Biochemist: How does a small protein grip a largely greasy surface, where there is little charge to steer it into place? That is the problem at this site on the coenzyme Q-binding protein COQ10 START domain-containing protein from unclassified Armatimonadota.

The target sequence is: MVTRVYETRIAAPVEALRAFHESVEALVKLTPPGTKVEIIGEDVAVREGALHVLRIRQGPLTTVWKARLSDVTENGFVDTMEAGPAKYWRHHHEFLPDGEGCLLRDTVTFQAPGGPLSPVVHALFLNRQVDAMFAHRHQVTKRELEQNRVEPGHEAG

The starting minibinder is: MDDAFTPEDRRRLEDYKGILAAAAIFNVGGPDSWTPEQRAYLREARREVRYYLRKERRDRARQ

Modelled complex:
């Protein structure tokens, strides 16, 4: 069982960060290259008790990811994997005000598959893969929010 | 030798399938970003999946 915390300061209002995360469509934008994500569940809202169901395809490999949402507030939510490739996955999303900007914090607790081989799977690649995935997600989110900040037609002063 | 597909065999099969799925889902840099050690581990996982899938097919054919 491994826990990682990823934090990124974003020069945009926290309301923009919240809005970016209001649907599973943002997850599609955050998907790394070479992976295709299909939303196959009916519920796409970030809502208490929602079940987000995704089909994930990378080359010939297809798997289903089911995430149950809980603790939904204006400052974040938790998604817990009910089906997917890990033995355990809990992801706490936090959207925190920080001056005129905001802080994106992701706390992830996860357990690699492989039974007795799980510690080796963690050490060899899963820990680094999760680090790389969140680095990508934070980079995309920061870029999208900071570049689109003037979207309401107002010139930055 | 042992043609029966046991609950332990299914657990092992699912463990190896999970390893392959996790590697694919979290692979930000693509297959070419894997180290030789990581590639060897994934090759072994693929061999295990094929072994257990063949064992399962043989057991099903006996039934």
């Amino acid at each position: 069982m491994v826990t990682r915390v990823y934090e990124t300061r974003i020069a945009a209002p926290v309301e923009a960060l919240r809005a970016f995360h209001e649907s599973v469509e943002a997850l599609v934008k955050l998907t790394p290259p070479g992976t295709k994500v299909e939303i196959i569940g009916e519920d796409v809202a970030v809502r208490e008790g929602a079940l987000h169901v995704l089909r994930i395809r990378q080359g010939p490999l297809t798997t289903v990811w089911k995430a149950r949402l809980s603790d939904v507030t204006e400052n974040g939510f938790v998604d817990t994997m009910e089906a997917g490739p890990a033995k355990y996955w809990r992801h706490h999303h936090e959207f925190l005000p920080d001056g005129e900007g905001c802080l994106l914090r992701d706390t992830v607790t996860f357990q690699a598959p492989g039974g007795p081989l799980s510690p080796v799977v963690h050490a060899l690649f899963l820990n680094r893969q999760v680090d790389a995935m969140f680095a990508h997600r934070h980079q995309v989110t920061k870029r999208e929010l900071e570049q689109n900040r003037v979207e309401p037609g107002h010139e930055a002063g | 030798m042992d043609d029966a597909f046991t609950p332990e065999d299914r657990r092992r099969l699912e463990d190896y399938k999970g390893i392959l799925a996790a590697a694919a889902i979290f692979n930000v840099g693509g297959p070419d970003s894997w180290t030789p050690e990581q590639r060897a581990y994934l090759r072994e996982a693929r061999r295990e999946v094929r072994y257990y899938l063949r064992k399962e097919r043989r057991d099903r054919a006996r039934q």

Structural biologist: The starting design has no reliable predicted placement on the target. All structures and outcomes here are computed, with effects taken from a model's scoring of the interface and none confirmed by experiment.

Biochemist: What does changing the binder's asparagine 27 to threonine do?

Structural biologist: Predicted affinity is essentially unchanged. With either polar side chain in this loop, the binder's placement is uncertain, so there are no contacts to interpret.

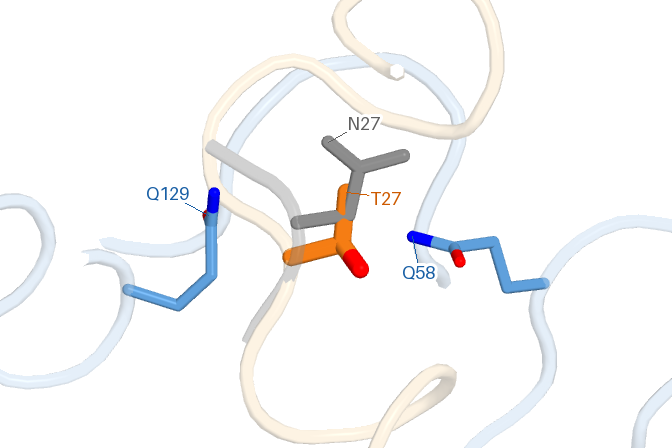
Asparagine 27 to threonine, with the old side chain gray, the new one orange, and target Gln58 and Gln129 blue. Dashes in these pictures mark polar contacts in a single prediction; only those that persist from model to model count as bonds in the text.

Biochemist: And asparagine 27 to serine?

Structural biologist: The variant is level with the start by the score. A smaller hydroxyl side chain also leaves the pose unresolved.

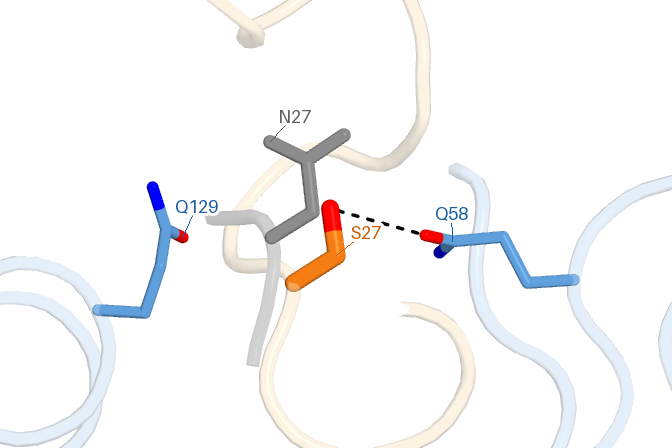
Asparagine 27 to serine, with target Gln58 and Gln129.

Biochemist: What about aspartate 15 to glutamate, in the binder's first helix?

Structural biologist: Predicted affinity stays about the same. The charge reaches farther, but no dependable pose emerges, and the start remains the current lead.

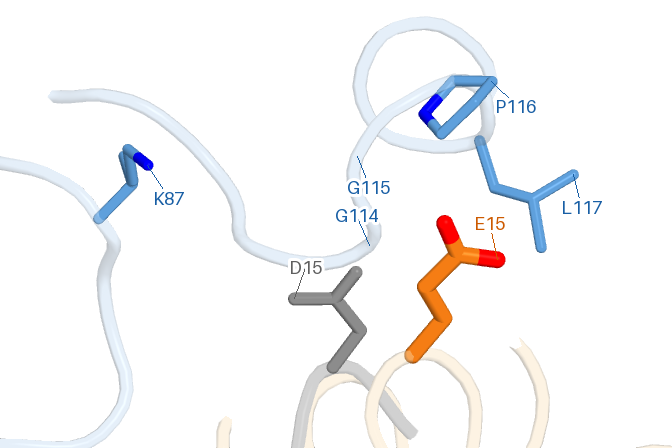
Aspartate 15 to glutamate, with target Lys87, Gly114, Gly115, Pro116 and Leu117.

Biochemist: In the second helix, how does tyrosine 41 to phenylalanine fare?

Structural biologist: Predicted affinity rises sharply, and this becomes the current lead. The previously unplaced binder now docks with Phe41 against the target's helical Val120, Val121, Leu124 and Phe125. Only a hydroxyl is removed, so I infer that this nonpolar patch welcomes the ring but offers a hydroxyl no partner.

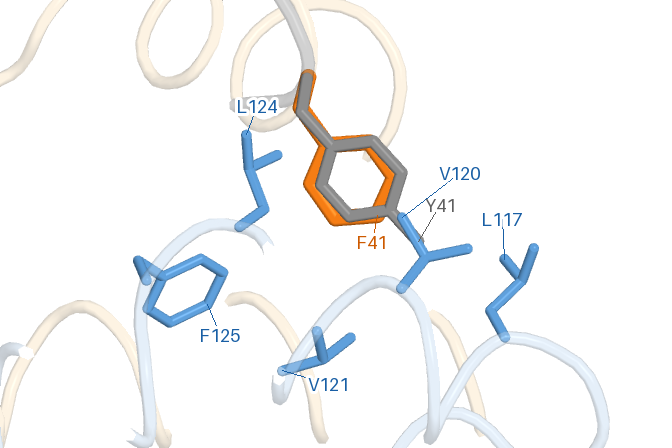
Tyrosine 41 to phenylalanine, with target Leu117, Val120, Val121, Leu124 and Phe125.

Biochemist: With that in place, what of arginine 12 to lysine?

Structural biologist: The score hardly separates it from the current lead, which stays. This first-helix position keeps its positive charge, and neither residue engages the target consistently.

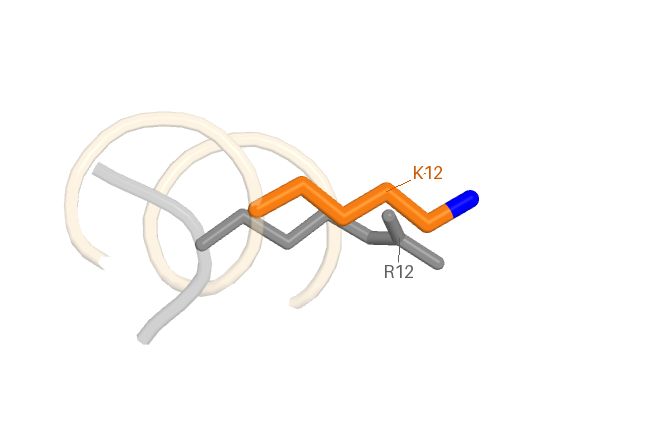
Arginine 12 to lysine, with no target residue near enough to draw.

Biochemist: And phenylalanine 41 to isoleucine?

Structural biologist: It is a far poorer predicted binder. The ring's packing on the target helix gives way to an uncertain pose. Hydrophobicity alone seems insufficient, perhaps because a short, branched chain cannot cover the same patch.

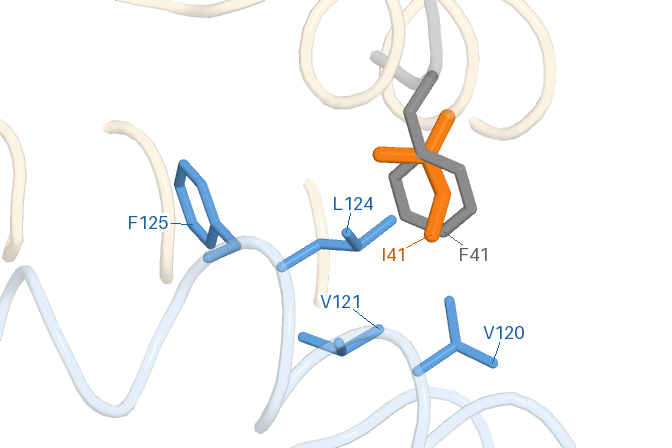
Phenylalanine 41 to isoleucine, with target Val120, Val121, Leu124 and Phe125.

Biochemist: How does isoleucine 25 to leucine compare?

Structural biologist: Predicted affinity is lower. From the first helix, the binder's Ile25 rests on target Ile56, Thr63, Trp65 and Pro85, mostly strand residues. Leucine keeps these except Thr63, suggesting that the position of the branch matters to the fit.

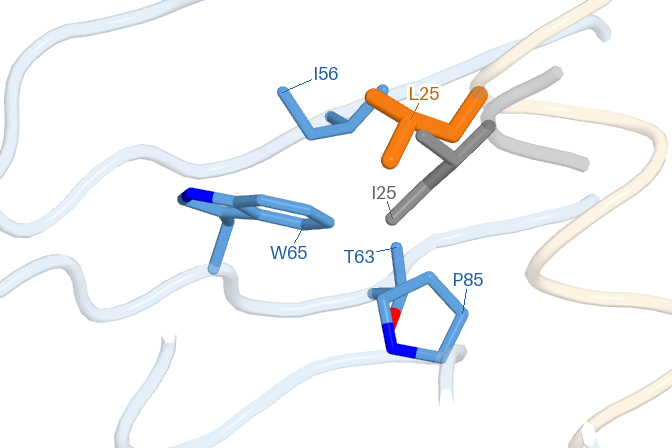
Isoleucine 25 to leucine, with target Ile56, Thr63, Trp65 and Pro85.

Biochemist: What happens with tryptophan 34 to tyrosine, in the binder's loop?

Structural biologist: This variant is far superior by the score and becomes the current lead. Tryptophan only grazes target Gln129, whereas tyrosine lies against target Phe125. The binder's backbone hydrogen bond to Gln129 moves from Val28 to Ala23, and its Phe26 trades target Val130 for Pro85 and Ala86. Tyrosine's size may let the whole interface seat better.

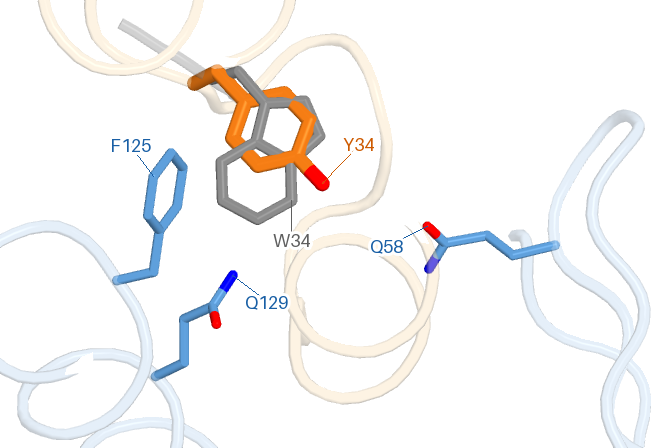
Tryptophan 34 to tyrosine, with target Gln58, Phe125 and Gln129.

Biochemist: What about phenylalanine 26 to glutamine?

Structural biologist: Predicted affinity falls steeply. The binder's Phe26, at the end of the first helix, nestles among target Trp65, Pro85, Ala86, Trp89, Leu126, Gln129 and Met133. With glutamine, the model cannot place the binder reliably. A flexible amide is presumably a poor filler for this mostly nonpolar pocket.

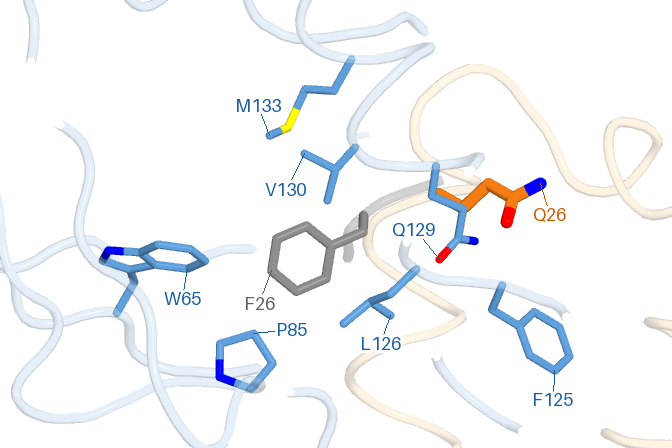
Phenylalanine 26 to glutamine, laid onto the earlier design's pose, with target Trp65, Pro85, Phe125, Leu126, Gln129, Val130 and Met133.

Biochemist: And phenylalanine 41 to leucine?

Structural biologist: It is much inferior by the score. In the current lead the ring covers target Val120, Leu124 and Phe125, while leucine reaches only Val121. The binder's Phe26 shifts from target Pro85 and Ala86 to Val130, and takes over the backbone bond to Gln129 from binder Ala23. Taken with tyrosine and isoleucine, this points to a need for a broad, wholly nonpolar ring.

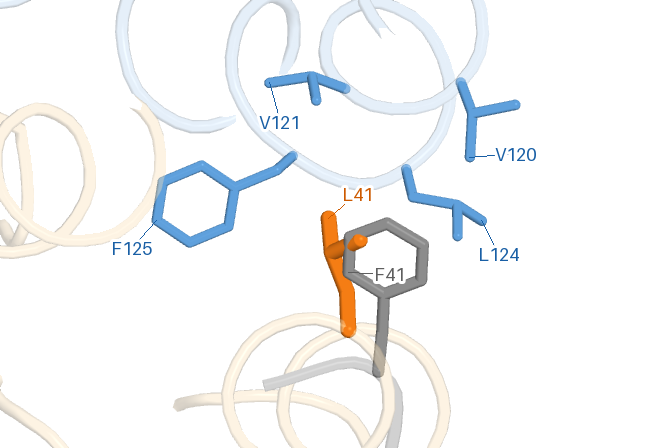
Phenylalanine 41 to leucine, with target Val120, Val121, Leu124 and Phe125.

Biochemist: Next door, what does leucine 42 to tyrosine give?

Structural biologist: A much poorer predicted binder. Leucine sits against target Phe125, which tyrosine merely brushes. The binder's Ala24 also leaves target Leu61, though its Phe26 picks up Val130. The longer, rigid side chain probably fits this spot badly.

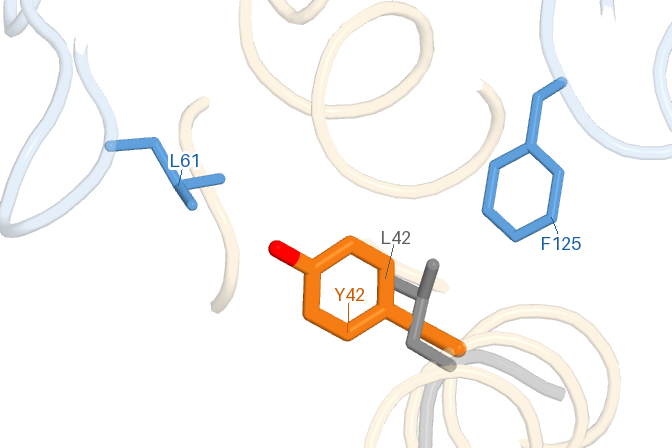
Leucine 42 to tyrosine, with target Leu61 and Phe125.

Biochemist: How about tyrosine 34 to histidine?

Structural biologist: Predicted affinity is far lower. Histidine only skims target Phe125 and Gln129. The binder's Ala23 loses its bond to Gln129, and its Phe26 slips from target Pro85 and Ala86 back to Val130. Since both a larger and a smaller ring pack poorly here, tyrosine's size and shape seem to matter more than aromaticity alone.

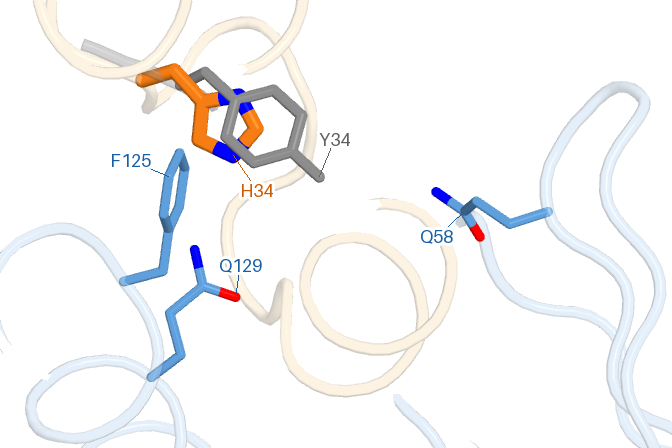
Tyrosine 34 to histidine, with target Gln58, Phe125 and Gln129.

Biochemist: Back in the first helix, what of alanine 22 to glutamate?

Structural biologist: Predicted affinity falls. Glutamate retains alanine's contact with target Pro113 and adds Leu126, while the binder's Ala24 loses target Leu61. The added contact brings a charge into nonpolar surroundings, which likely costs more than the packing returns.

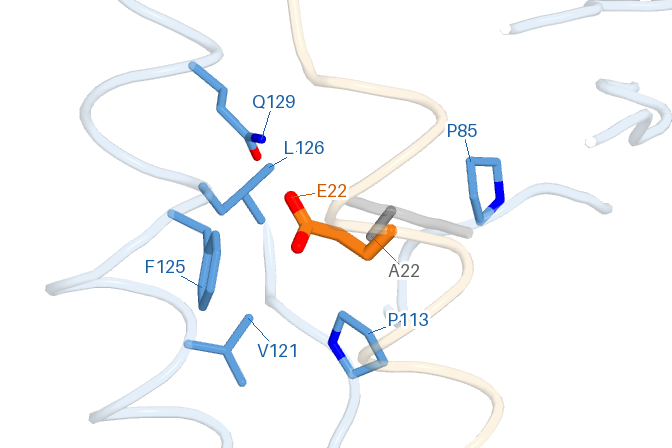
Alanine 22 to glutamate, with target Pro85, Pro113, Val121, Phe125, Leu126 and Gln129.

Biochemist: And aspartate 15 to tyrosine?

Structural biologist: That is far inferior by the score. Aspartate lies against Gly114 in a target loop, and with tyrosine no trustworthy pose remains. A bulky ring may crowd that loop, though the contacts cannot establish this. The earlier glutamate substitution says little, since that binder was unplaced already.

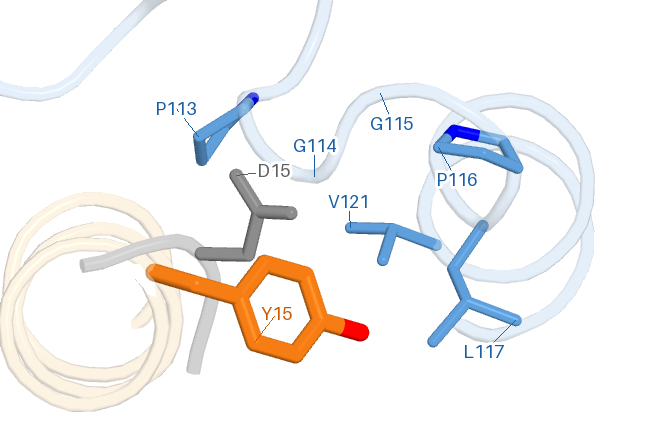
Aspartate 15 to tyrosine, with target Pro113, Gly114, Gly115, Pro116, Leu117 and Val121.

Biochemist: What does alanine 21 to isoleucine do?

Structural biologist: It makes a better predicted binder and becomes the current lead. Alanine has no lasting target contact, but isoleucine reaches from the first helix to Thr63 on a target strand. The binder's Ala24 also gains packing on target Gln58. The larger side chain plausibly fills unused space.

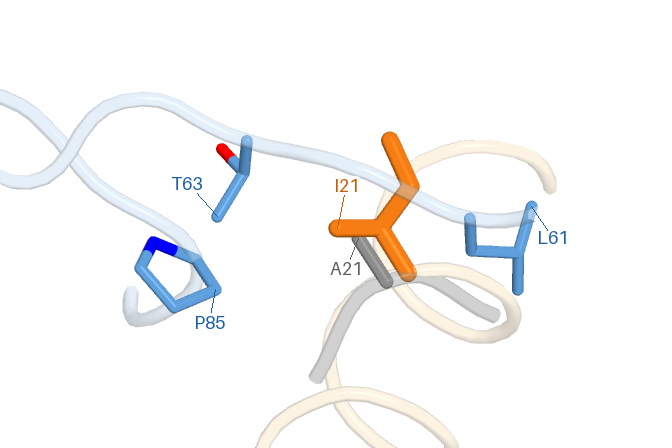
Alanine 21 to isoleucine, with target Leu61, Thr63 and Pro85.

Biochemist: And glycine 30 to alanine, in the binder's loop?

Structural biologist: Predicted affinity is lower. Glycine's faint touch on target Gln58 disappears, as does the backbone hydrogen bond from binder Asn27 to Gln58. The binder's Phe26 loses target Ala86, although its Ile21 gains Pro85. The loop may need a conformation that glycine adopts more easily.

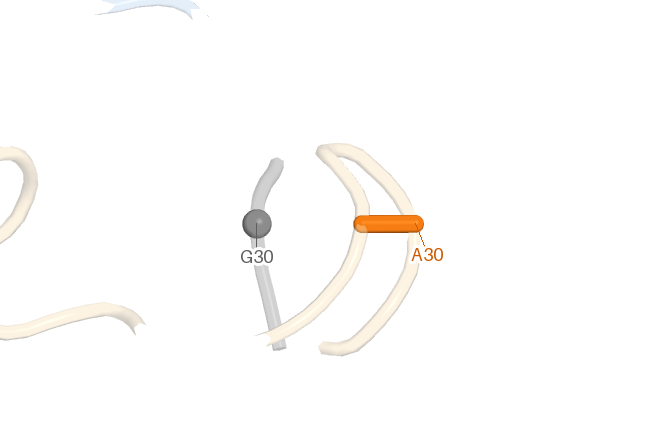
Glycine 30 to alanine, with the old binder laid onto the new pose and no target residue near enough to draw.

Biochemist: What about alanine 23 to aspartate?

Structural biologist: Predicted affinity drops a long way. In the first helix, alanine touches target Phe125 and bonds through its backbone to Gln129. Aspartate still hydrogen-bonds to Gln129 but gives up that packing, and the binder's Ala24 and Asn27 lose their backbone bonds to target Gln58. There seems to be little tolerance for a larger, charged group here.

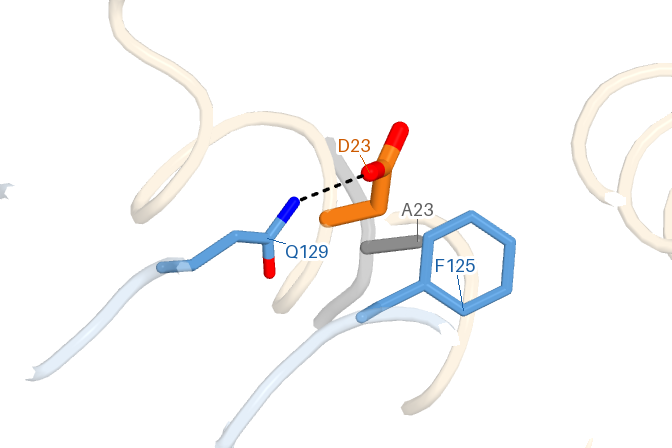
Alanine 23 to aspartate, with target Phe125 and Gln129.

Biochemist: Which design comes out best overall?

Structural biologist: The one carrying tyrosine 41 to phenylalanine, tryptophan 34 to tyrosine and alanine 21 to isoleucine. It is far superior to the start by the score, with a confidently modelled interface.

Its sequence is: MDDAFTPEDRRRLEDYKGILIAAAIFNVGGPDSYTPEQRAFLREARREVRYYLRKERRDRARQ

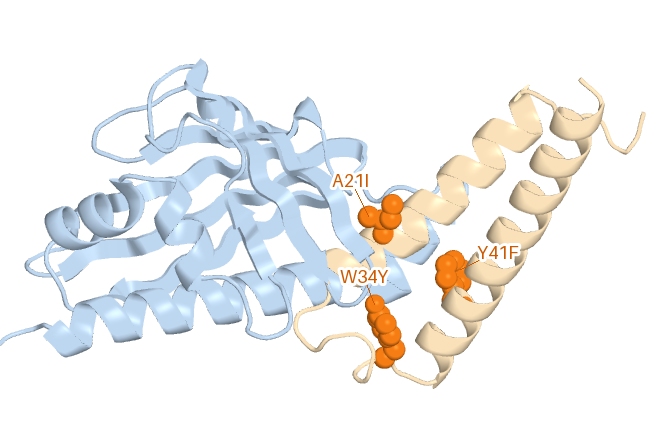
The final complex, with the target pale blue, the binder pale orange, and side chains that differ from the start as orange spheres.

Biochemist: So what does this target want from a binder?

Structural biologist: The predictions favor closely fitted nonpolar packing. The binder's Phe26 fills the pocket lined by target Trp65, Trp89 and Met133, while its Phe41 covers the helical patch from Val120 to Phe125. Binder Tyr34 and Leu42 also gather around target Phe125, and branched isoleucines at binder positions 21 and 25 meet the strand at Thr63.

They also favor small residues at binder positions 22, 23 and 30, keeping the backbone placed to hydrogen-bond with target Gln58 and Gln129. On the binder, they argue against acidic groups at 22 and 23, a polar replacement at 26, tyrosine at 15 or 42, a larger or smaller ring at 34, and either a hydroxyl or an aliphatic replacement at 41.